Mutating a minibinder against a Lactobacillus DUF2712 domain-containing protein

Target sequence: MKRKTLKSGLVAALGTAMLAVGTTGIASANNHSDSLFDFTLGRFQTSSFSAPRLKTDKSRSYAKVTEIGVGQAHIWTIRANGASIDTGSVDLGQGESAKIYNRAYEMYGRTNIELGVHARDWRAVRVHVRGLWSPDSV

Starting binder, 77 residues: DLTELWRKLGKKSEKEVKKAAEKLGKNMSPEEREELVESVLQLAKNAKRMGGSAEILLPKIYPKKEFKEFLEQVFNA

The predicted pose of the binder on its target:
């Protein structure tokens, strides 16, 4: 397919998100297996997004930050097409994890969602962050 | 307000966004300016993707005033 719009930017995010997408074949089971995310978070709180993964039940999503260069990551979820899924958000530092509320399944049934991440601190330089996430948490 | 600024950002073409970001970064090093341009282009893509959901999402994603002030700078560049 020829793309009219150049898909430039997000090179680091796209590379790490592609690694996270390798297990997309688990359509009928609960999708609680963790995927890696590995981002260089941009200045000015620009967001990085994971590859989409299927939300399959009412459980919260899960994220853990295993490494972060400084401060905390602000993390939320969003439907792959950009629609709201009534997401909560969390701030996670190195070694911290949380379940993230959303109503993706309640609102749309089985649907692809993404993890969104930016540096929590406005004044942060670019910040490397690495962690694990899953759409379902059970 | 942030929602209006965000939606306006999503309506700009990639070329318009690049020009605004380059002007905003005119006093930065070339490397920093390139990173600013990439960052603002990504914000514009996100704004376009959110569309009508922005009003609900933005308070959750960008609760602090510094982000709104940054967007104002992009539009005032």
């Amino acid at each position: 397919m020829k793309r009219k719009t150049l898909k430039s930017g997000l090179v680091a995010a796209l590379g790490t998100a592609m690694l996270a997408v390798g297990t997309t074949g688990i359509a009928s089971a609960n999708n609680h297996s963790d995927s890696l995310f590995d981002f260089t978070l941009g200045r000015f709180q620009t967001s990085s997004f994971s590859a989409p993964r299927l939300k399959t039940d009412k459980s919260r999503s899960y994220a853990k930050v295993t490494e972060i260069g400084v401060g905390q990551a602000h993390i939320w979820t969003i439907r792959a097409n950009g629609a709201s899924i009534d997401t909560g958000s969390v701030d996670l530092g190195q070694g911290e994890s949380a379940k993230i509320y959303n109503r993706a399944y309640e609102m749309y049934g089985r649907t692809n969602i993404e993890l969104g991440v930016h540096a929590r601190d406005w004044r942060a330089v670019r910040v490397h962050v690495r962690g694990l996430w899953s759409p379902d948490s059970v | 307000d942030l929602t209006e600024l965000w939606r306006k950002l999503g309506k700009k073409s990639e070329k318009e966004v690049k020009k605004a970001a380059e002007k905003l970064g005119k006093n930065m090093s070339p490397e920093e300016r390139e990173e600013l341009v990439e960052s603002v282009l990504q914000l514009a893509k996100n704004a376009k993707r959110m569309g009508g959901s922005a009003e609900i999402l933005l308070p959750k994603i960008y609760p602090k005033k510094e982000f709104k002030e940054f967007l104002e700078q992009v539009f005032n560049a």

The site on the target combines strands, which carry H74, W76, I78 and H118, with loops that display the aromatic residues F44, F49 and W122. The binder meets it with helices 3, 4 and 5 and the loops between them. All structures and effects here are computed, by comparing predicted interfaces, rather than measured. Each trial makes one mutation in the parent, the best design so far.

The first trial is S53I, and the predicted effect is strongly negative. In the loop before helix 4, the binder's S53 rests on target A83 and hydrogen-bonds to the backbone of target S84. Isoleucine has no hydroxyl for that bond and needs more room, which may be why the model cannot place the variant reliably.

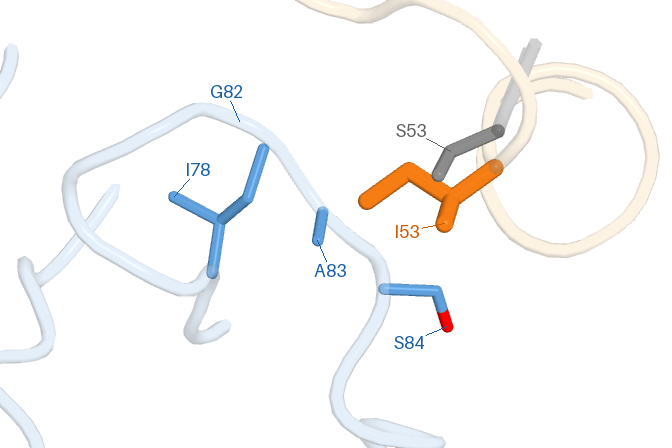
S53I laid onto the parent's pose, with the old side chain in gray, the new one in orange and target residues I78, G82, A83 and S84 in blue. In every panel, a dashed line is a polar contact in that particular model; a bond that most other predictions lack is treated as absent in the text.

K64P is expected to reduce affinity sharply. The binder's loop residue K64 lies near target R120, so the mutation removes a pairing of positive charges, yet no dependable binding mode remains. Proline restricts the backbone, and a distorted loop could cost more than the charge relief gains.

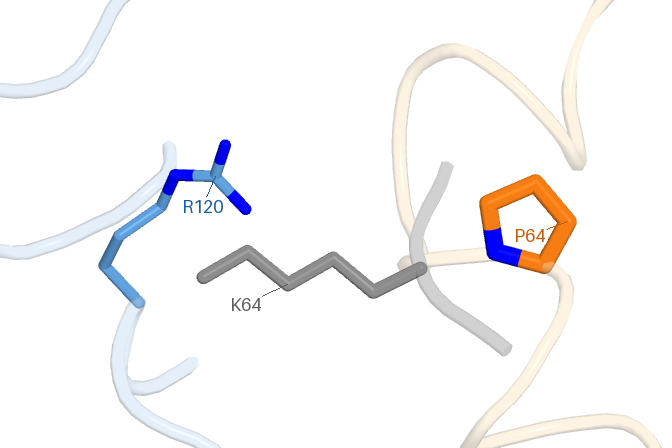
K64P overlaid on the parent's pose, with target R120.

With E14H, predicted binding is reduced. E14, on the binder's helix 2, has no stable contact with the target, and the variant's placement is uncertain. The contacts do not explain this result.

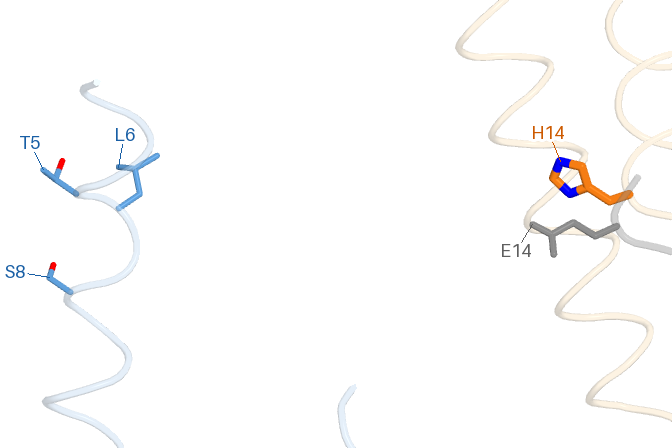
E14H with target T5, L6 and S8.

L57K is predicted to weaken binding greatly. From helix 4, the binder's L57 lies against target I78 and S84, whereas the lysine variant has no clear docking position. A charged amine is probably a poor replacement for leucine beside the nonpolar I78.

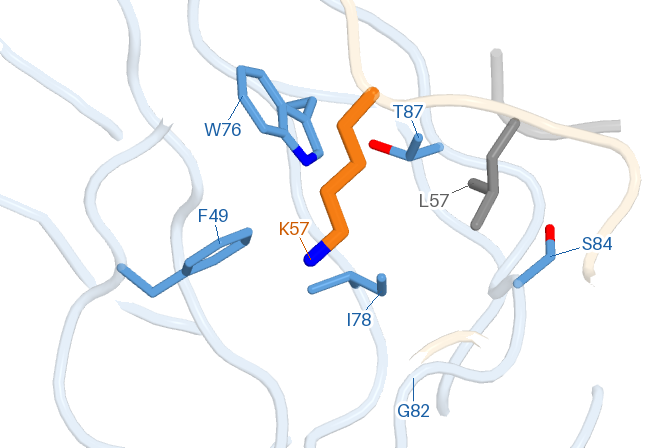
L57K superposed on the parent's pose, with target F49, W76, I78 and S84.

For I61F, predicted affinity falls steeply. The binder's I61, also on helix 4, presses against target W76 while its backbone hydrogen-bonds to target H118. The variant cannot be positioned with confidence, perhaps because the larger ring disturbs both the packing and that backbone bond.

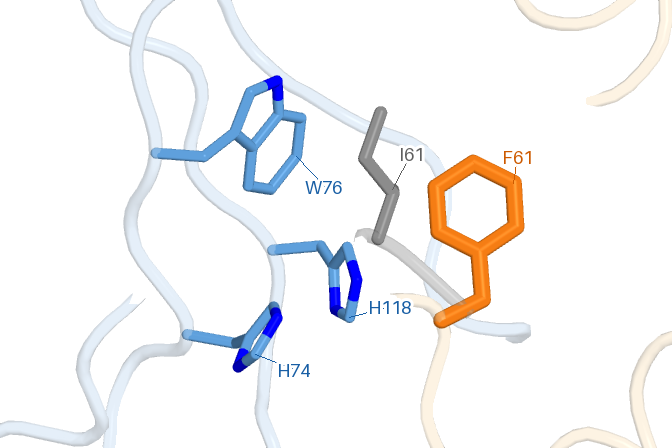
I61F set onto the parent's pose, with target H74, W76 and H118.

The predicted effect of F70L is negative. On the binder's helix 5, F70 contacts the rings of target F44 and W122. Leucine is still hydrophobic but lacks the broad, flat face that suits aromatic neighbours, a plausible reason why the modelled complex becomes uncertain.

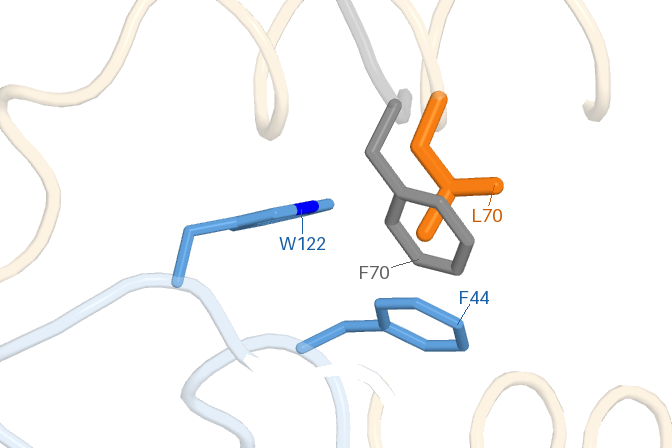
F70L with target F44 and W122.

P63M is expected to reduce affinity. The binder's P63 sits in the loop before helix 5 without a lasting target contact, and the variant yields no reliable complex. The contacts offer no explanation, although proline may help hold the loop in shape.

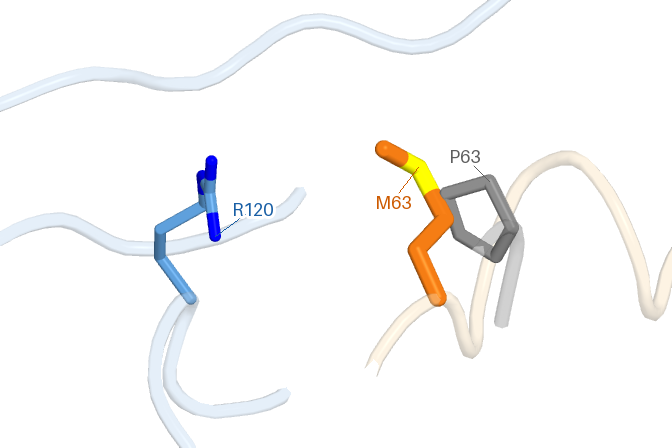
P63M with target R120.

With I56E, predicted binding is improved. The binder's I56, on helix 4, only grazes target S84, while glutamate lies against that serine and hydrogen-bonds to it. A polar partner seems to suit this spot well enough to offset the nearby negative charge of target D86. The I56E variant becomes the parent.

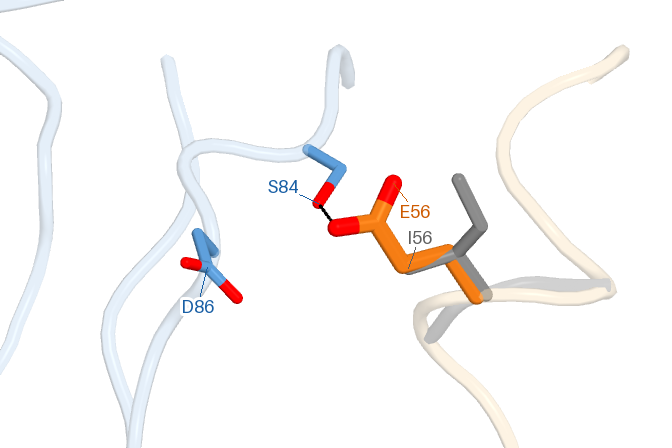
I56E with target S84 and D86.

F67W is predicted to weaken binding markedly. The binder's F67, on helix 5, leans on target W122, and with tryptophan in its place the model finds no convincing arrangement. The larger ring system may not fit the space that phenylalanine fills.

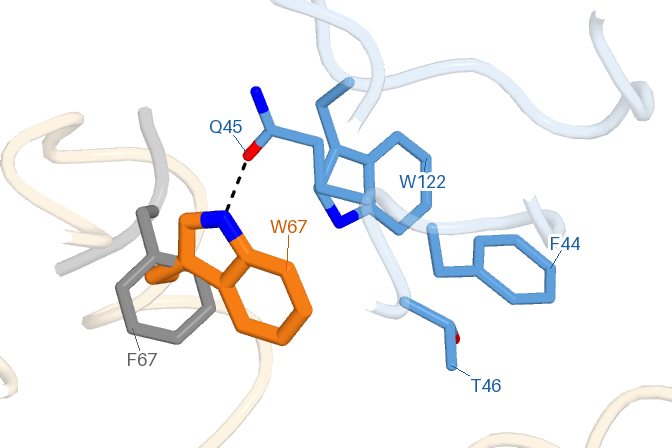
F67W with target F44, Q45, T46 and W122.

For E66Q, predicted affinity rises sharply. The mutation removes a negative charge from the binder's helix 5 while preserving the shape, and both side chains rest on target W122. A neutral amide may be easier to shield from water beside that ring. The interface also shifts elsewhere. Binder S39 and Q42 now touch target F44 and T46, respectively, and binder N46 leaves target F49 to hydrogen-bond with the backbone of target S47. Meanwhile, target S84 loses its backbone bond to binder S53 and its contact with binder L57. E66Q is carried forward alongside I56E.

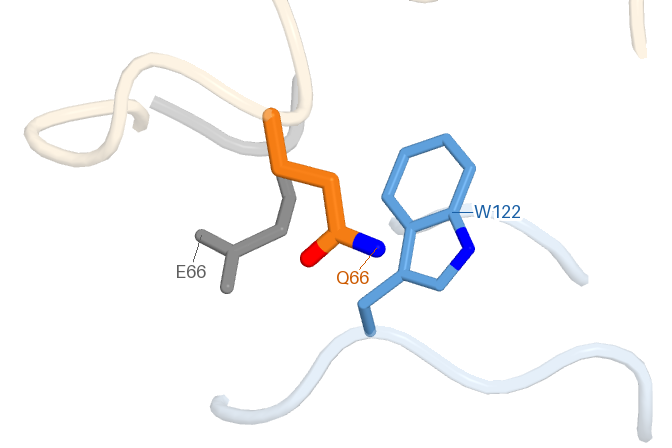
E66Q with target W122.

R49K is expected to enhance affinity. In the parent, R49 on the binder's helix 3 lies against target F49, I78 and A80, hydrogen-bonds to the target backbone at R79 and A80, and forms a salt bridge with target E114. Lysine keeps only the F49 contact, the A80 bond and the salt bridge. The contacts alone do not account for the gain, but the slimmer side chain may deliver the same charge with less crowding. R49K joins the parent.

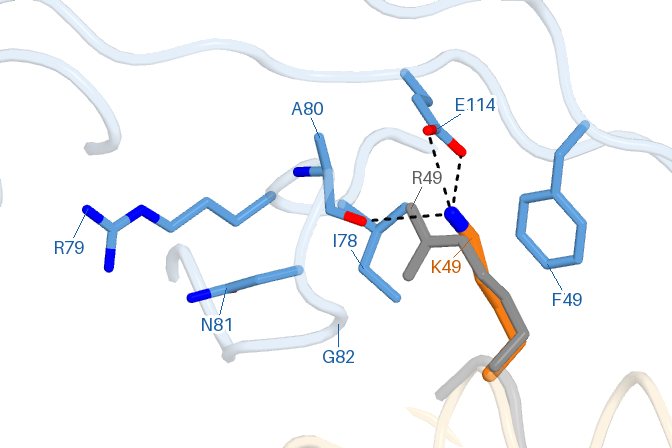
R49K with target F49, I78, R79, A80 and E114.

With L57F, predicted binding is reduced. The binder's L57 now sits on target W76 and I78. Phenylalanine keeps I78 but exchanges W76 for target S84 and T87, while binder S53 and E56 lose their hold on S84. The ring appears to displace its neighbours. Taken with L57K, this suggests that the position needs both the nonpolar character and the shape of leucine.

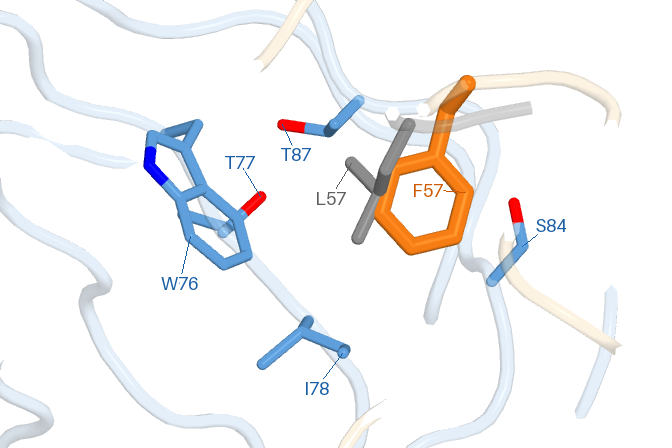
L57F with target W76, I78, S84 and T87.

The predicted effect of S39Q is negative. The binder's S39, on helix 3, simply touches target F44. Glutamine also reaches target G42 and R43 and hydrogen-bonds to target T46 and the R43 backbone. These additions do not explain the decline, and they show that a better-connected side chain need not make a better design.

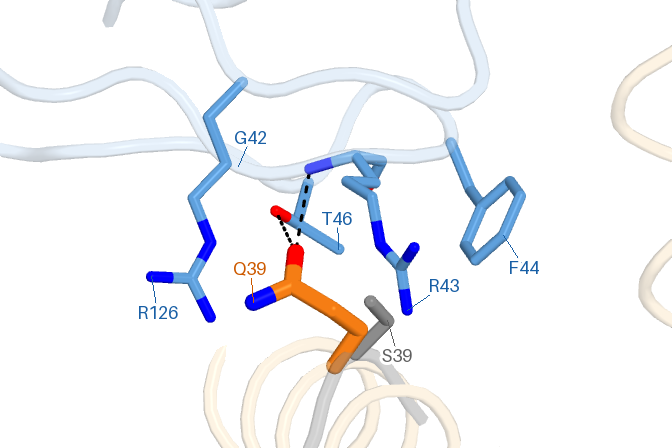
S39Q with target G42, R43, F44 and T46.

F67W is tried again, now in the parent with three mutations, and predicted affinity falls steeply. This time the complex can be inspected. The binder's tryptophan stays on target W122 and also touches and hydrogen-bonds to target Q45. Despite some other gains, binder S39 leaves target F44, binder L57 leaves target W76, and binder K60 loses its bond to the backbone of target T87. Making room for the larger ring seems to unsettle distant parts of the interface.

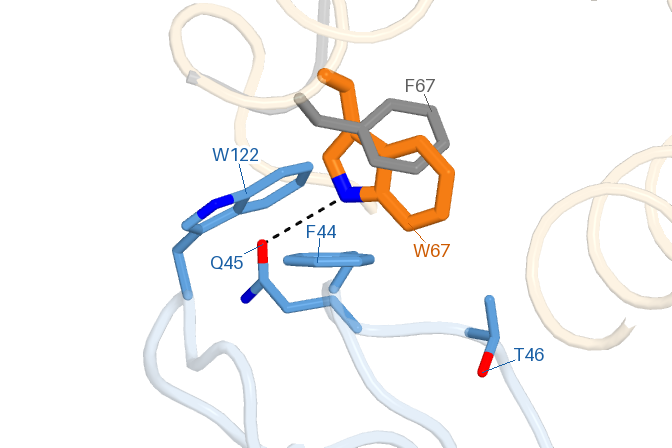
F67W with the parent binder laid onto the new pose, showing target F44, Q45, T46 and W122.

N46K is predicted to weaken binding substantially. From helix 3, the binder's N46 sits against target S47 and hydrogen-bonds to its backbone. A short amide is well suited to bonding with a backbone at close range. The longer, charged lysine probably cannot reproduce that geometry, and the variant has no trustworthy placement.

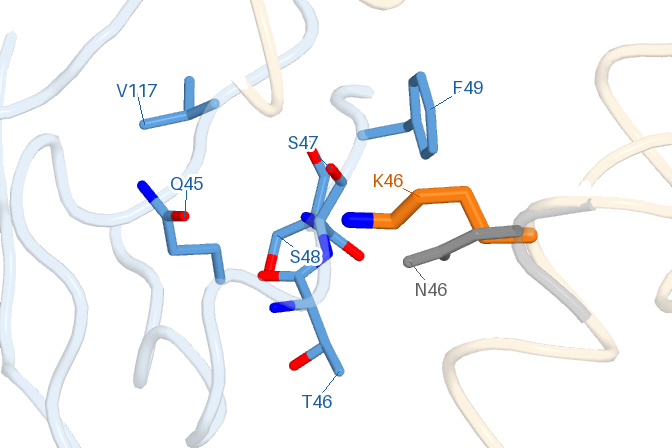
N46K overlaid on the parent's pose, with target T46, S47 and F49.

E56P is expected to reduce affinity greatly. In this parent, the binder's E56 lies along target S84 and D86, hydrogen-bonding to S84 and to the target backbone at D86 and T87. Proline keeps no consistent target contact, and binder K49, L57 and K60 also lose interactions, although some new ones form. Like the original isoleucine, proline cannot supply these side-chain hydrogen bonds, and it may also distort helix 4.

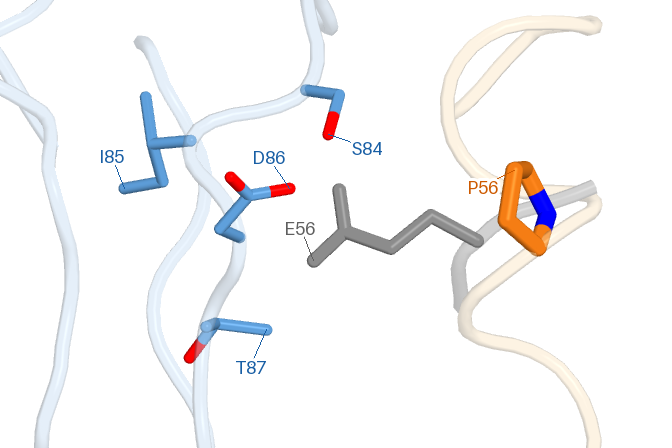
E56P with target S84, I85, D86 and T87.

For S53H, the predicted effect is strongly negative. The binder's S53 now touches target S84 and hydrogen-bonds to the backbone of target G82. Histidine rests on target G82 and A83 without that bond, and contacts from binder E56, L57 and I61 to target S84, W76 and H118, respectively, disappear. Since polar histidine and nonpolar isoleucine both fare poorly, this position probably needs a small hydrogen-bonding side chain.

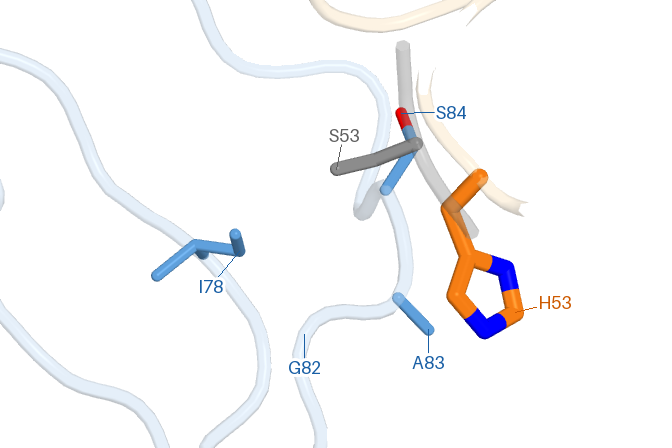
S53H with target I78, G82, A83 and S84.

With E38M, predicted affinity falls. On the binder's helix 3, E38 forms a salt bridge with target R126, whereas uncharged methionine finds no regular partner. Binder E35 picks up a salt bridge with R126 but no longer lies against target R43. A single glutamate apparently serves these arginines less well than a pair.

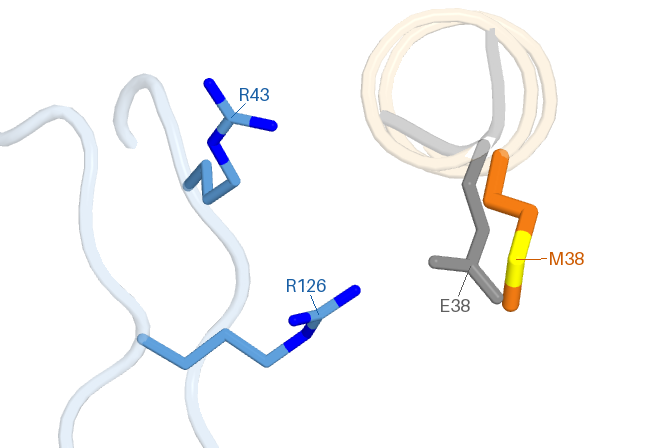
E38M with target R43 and R126.

N46H is predicted to weaken binding severely. The binder's histidine gives up the asparagine's bond to the backbone of target S47 and settles on target F49. Binder K49 and M50 both lose contact with that ring, and K49 also loses its bond to the backbone of target A80. As with lysine, a larger side chain seems unable to stand in for the amide, and here it appears to crowd out its neighbours.

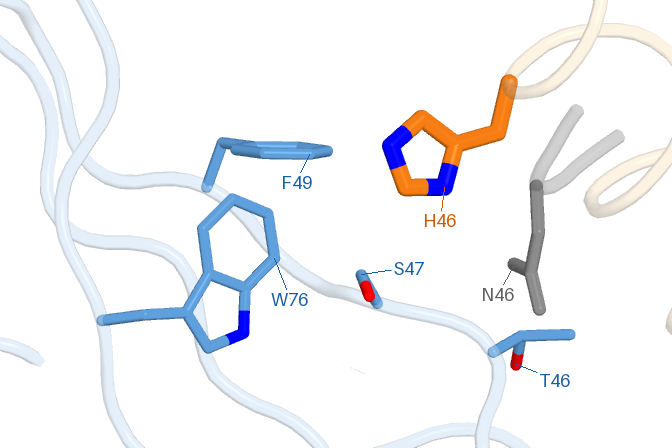
N46H with target T46, S47, F49 and W76.

The best design overall carries R49K, I56E and E66Q. Its interface is modelled with confidence, and its predicted binding is much improved over the start.

Final binder: DLTELWRKLGKKSEKEVKKAAEKLGKNMSPEEREELVESVLQLAKNAKKMGGSAEELLPKIYPKKQFKEFLEQVFNA

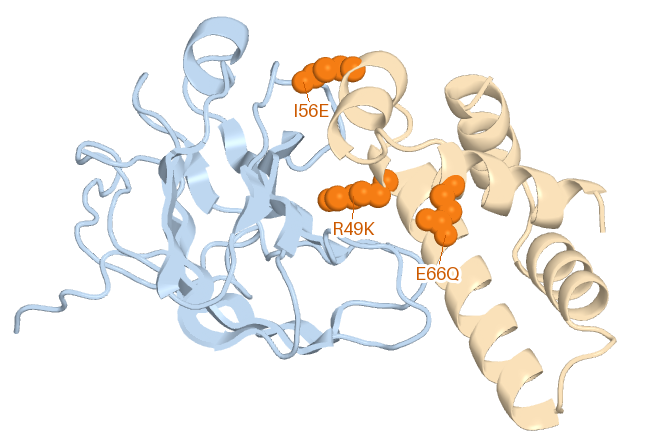
The whole final complex, with the target in pale blue, the binder in pale orange and the side chains that differ from the start as orange spheres.

Against this target, the predictions favor nonpolar side chains of well-matched size on the aromatic and aliphatic surfaces. Binder L57 covers target W76 and I78, and binder I61 meets target H74, W76 and H118. Binder F67 and F70 lie on target W122, with F70 also reaching target F44. Beside W122, neutral glutamine at binder position 66 is strongly preferred to glutamate.

Along the target's loops, the predictions favor well-placed polar groups: binder N46 for the backbone of target S47, binder S53 for the backbone of target G82, and binder E56 for target S84 and the backbone at D86 and T87. Complementary charges complete the interface, with binder E35 and E38 facing target R43 and R126, and lysine preferred to arginine at binder position 49, opposite target E114.

The predictions argue against extra bulk at binder positions 39, 46, 53, 57, 61 and 67, even where it adds contacts. They also disfavor lysine at 57, leucine at 70, methionine at 38 and proline at 56 or 64, and, for reasons the contacts leave open, histidine at 14 and methionine at 63.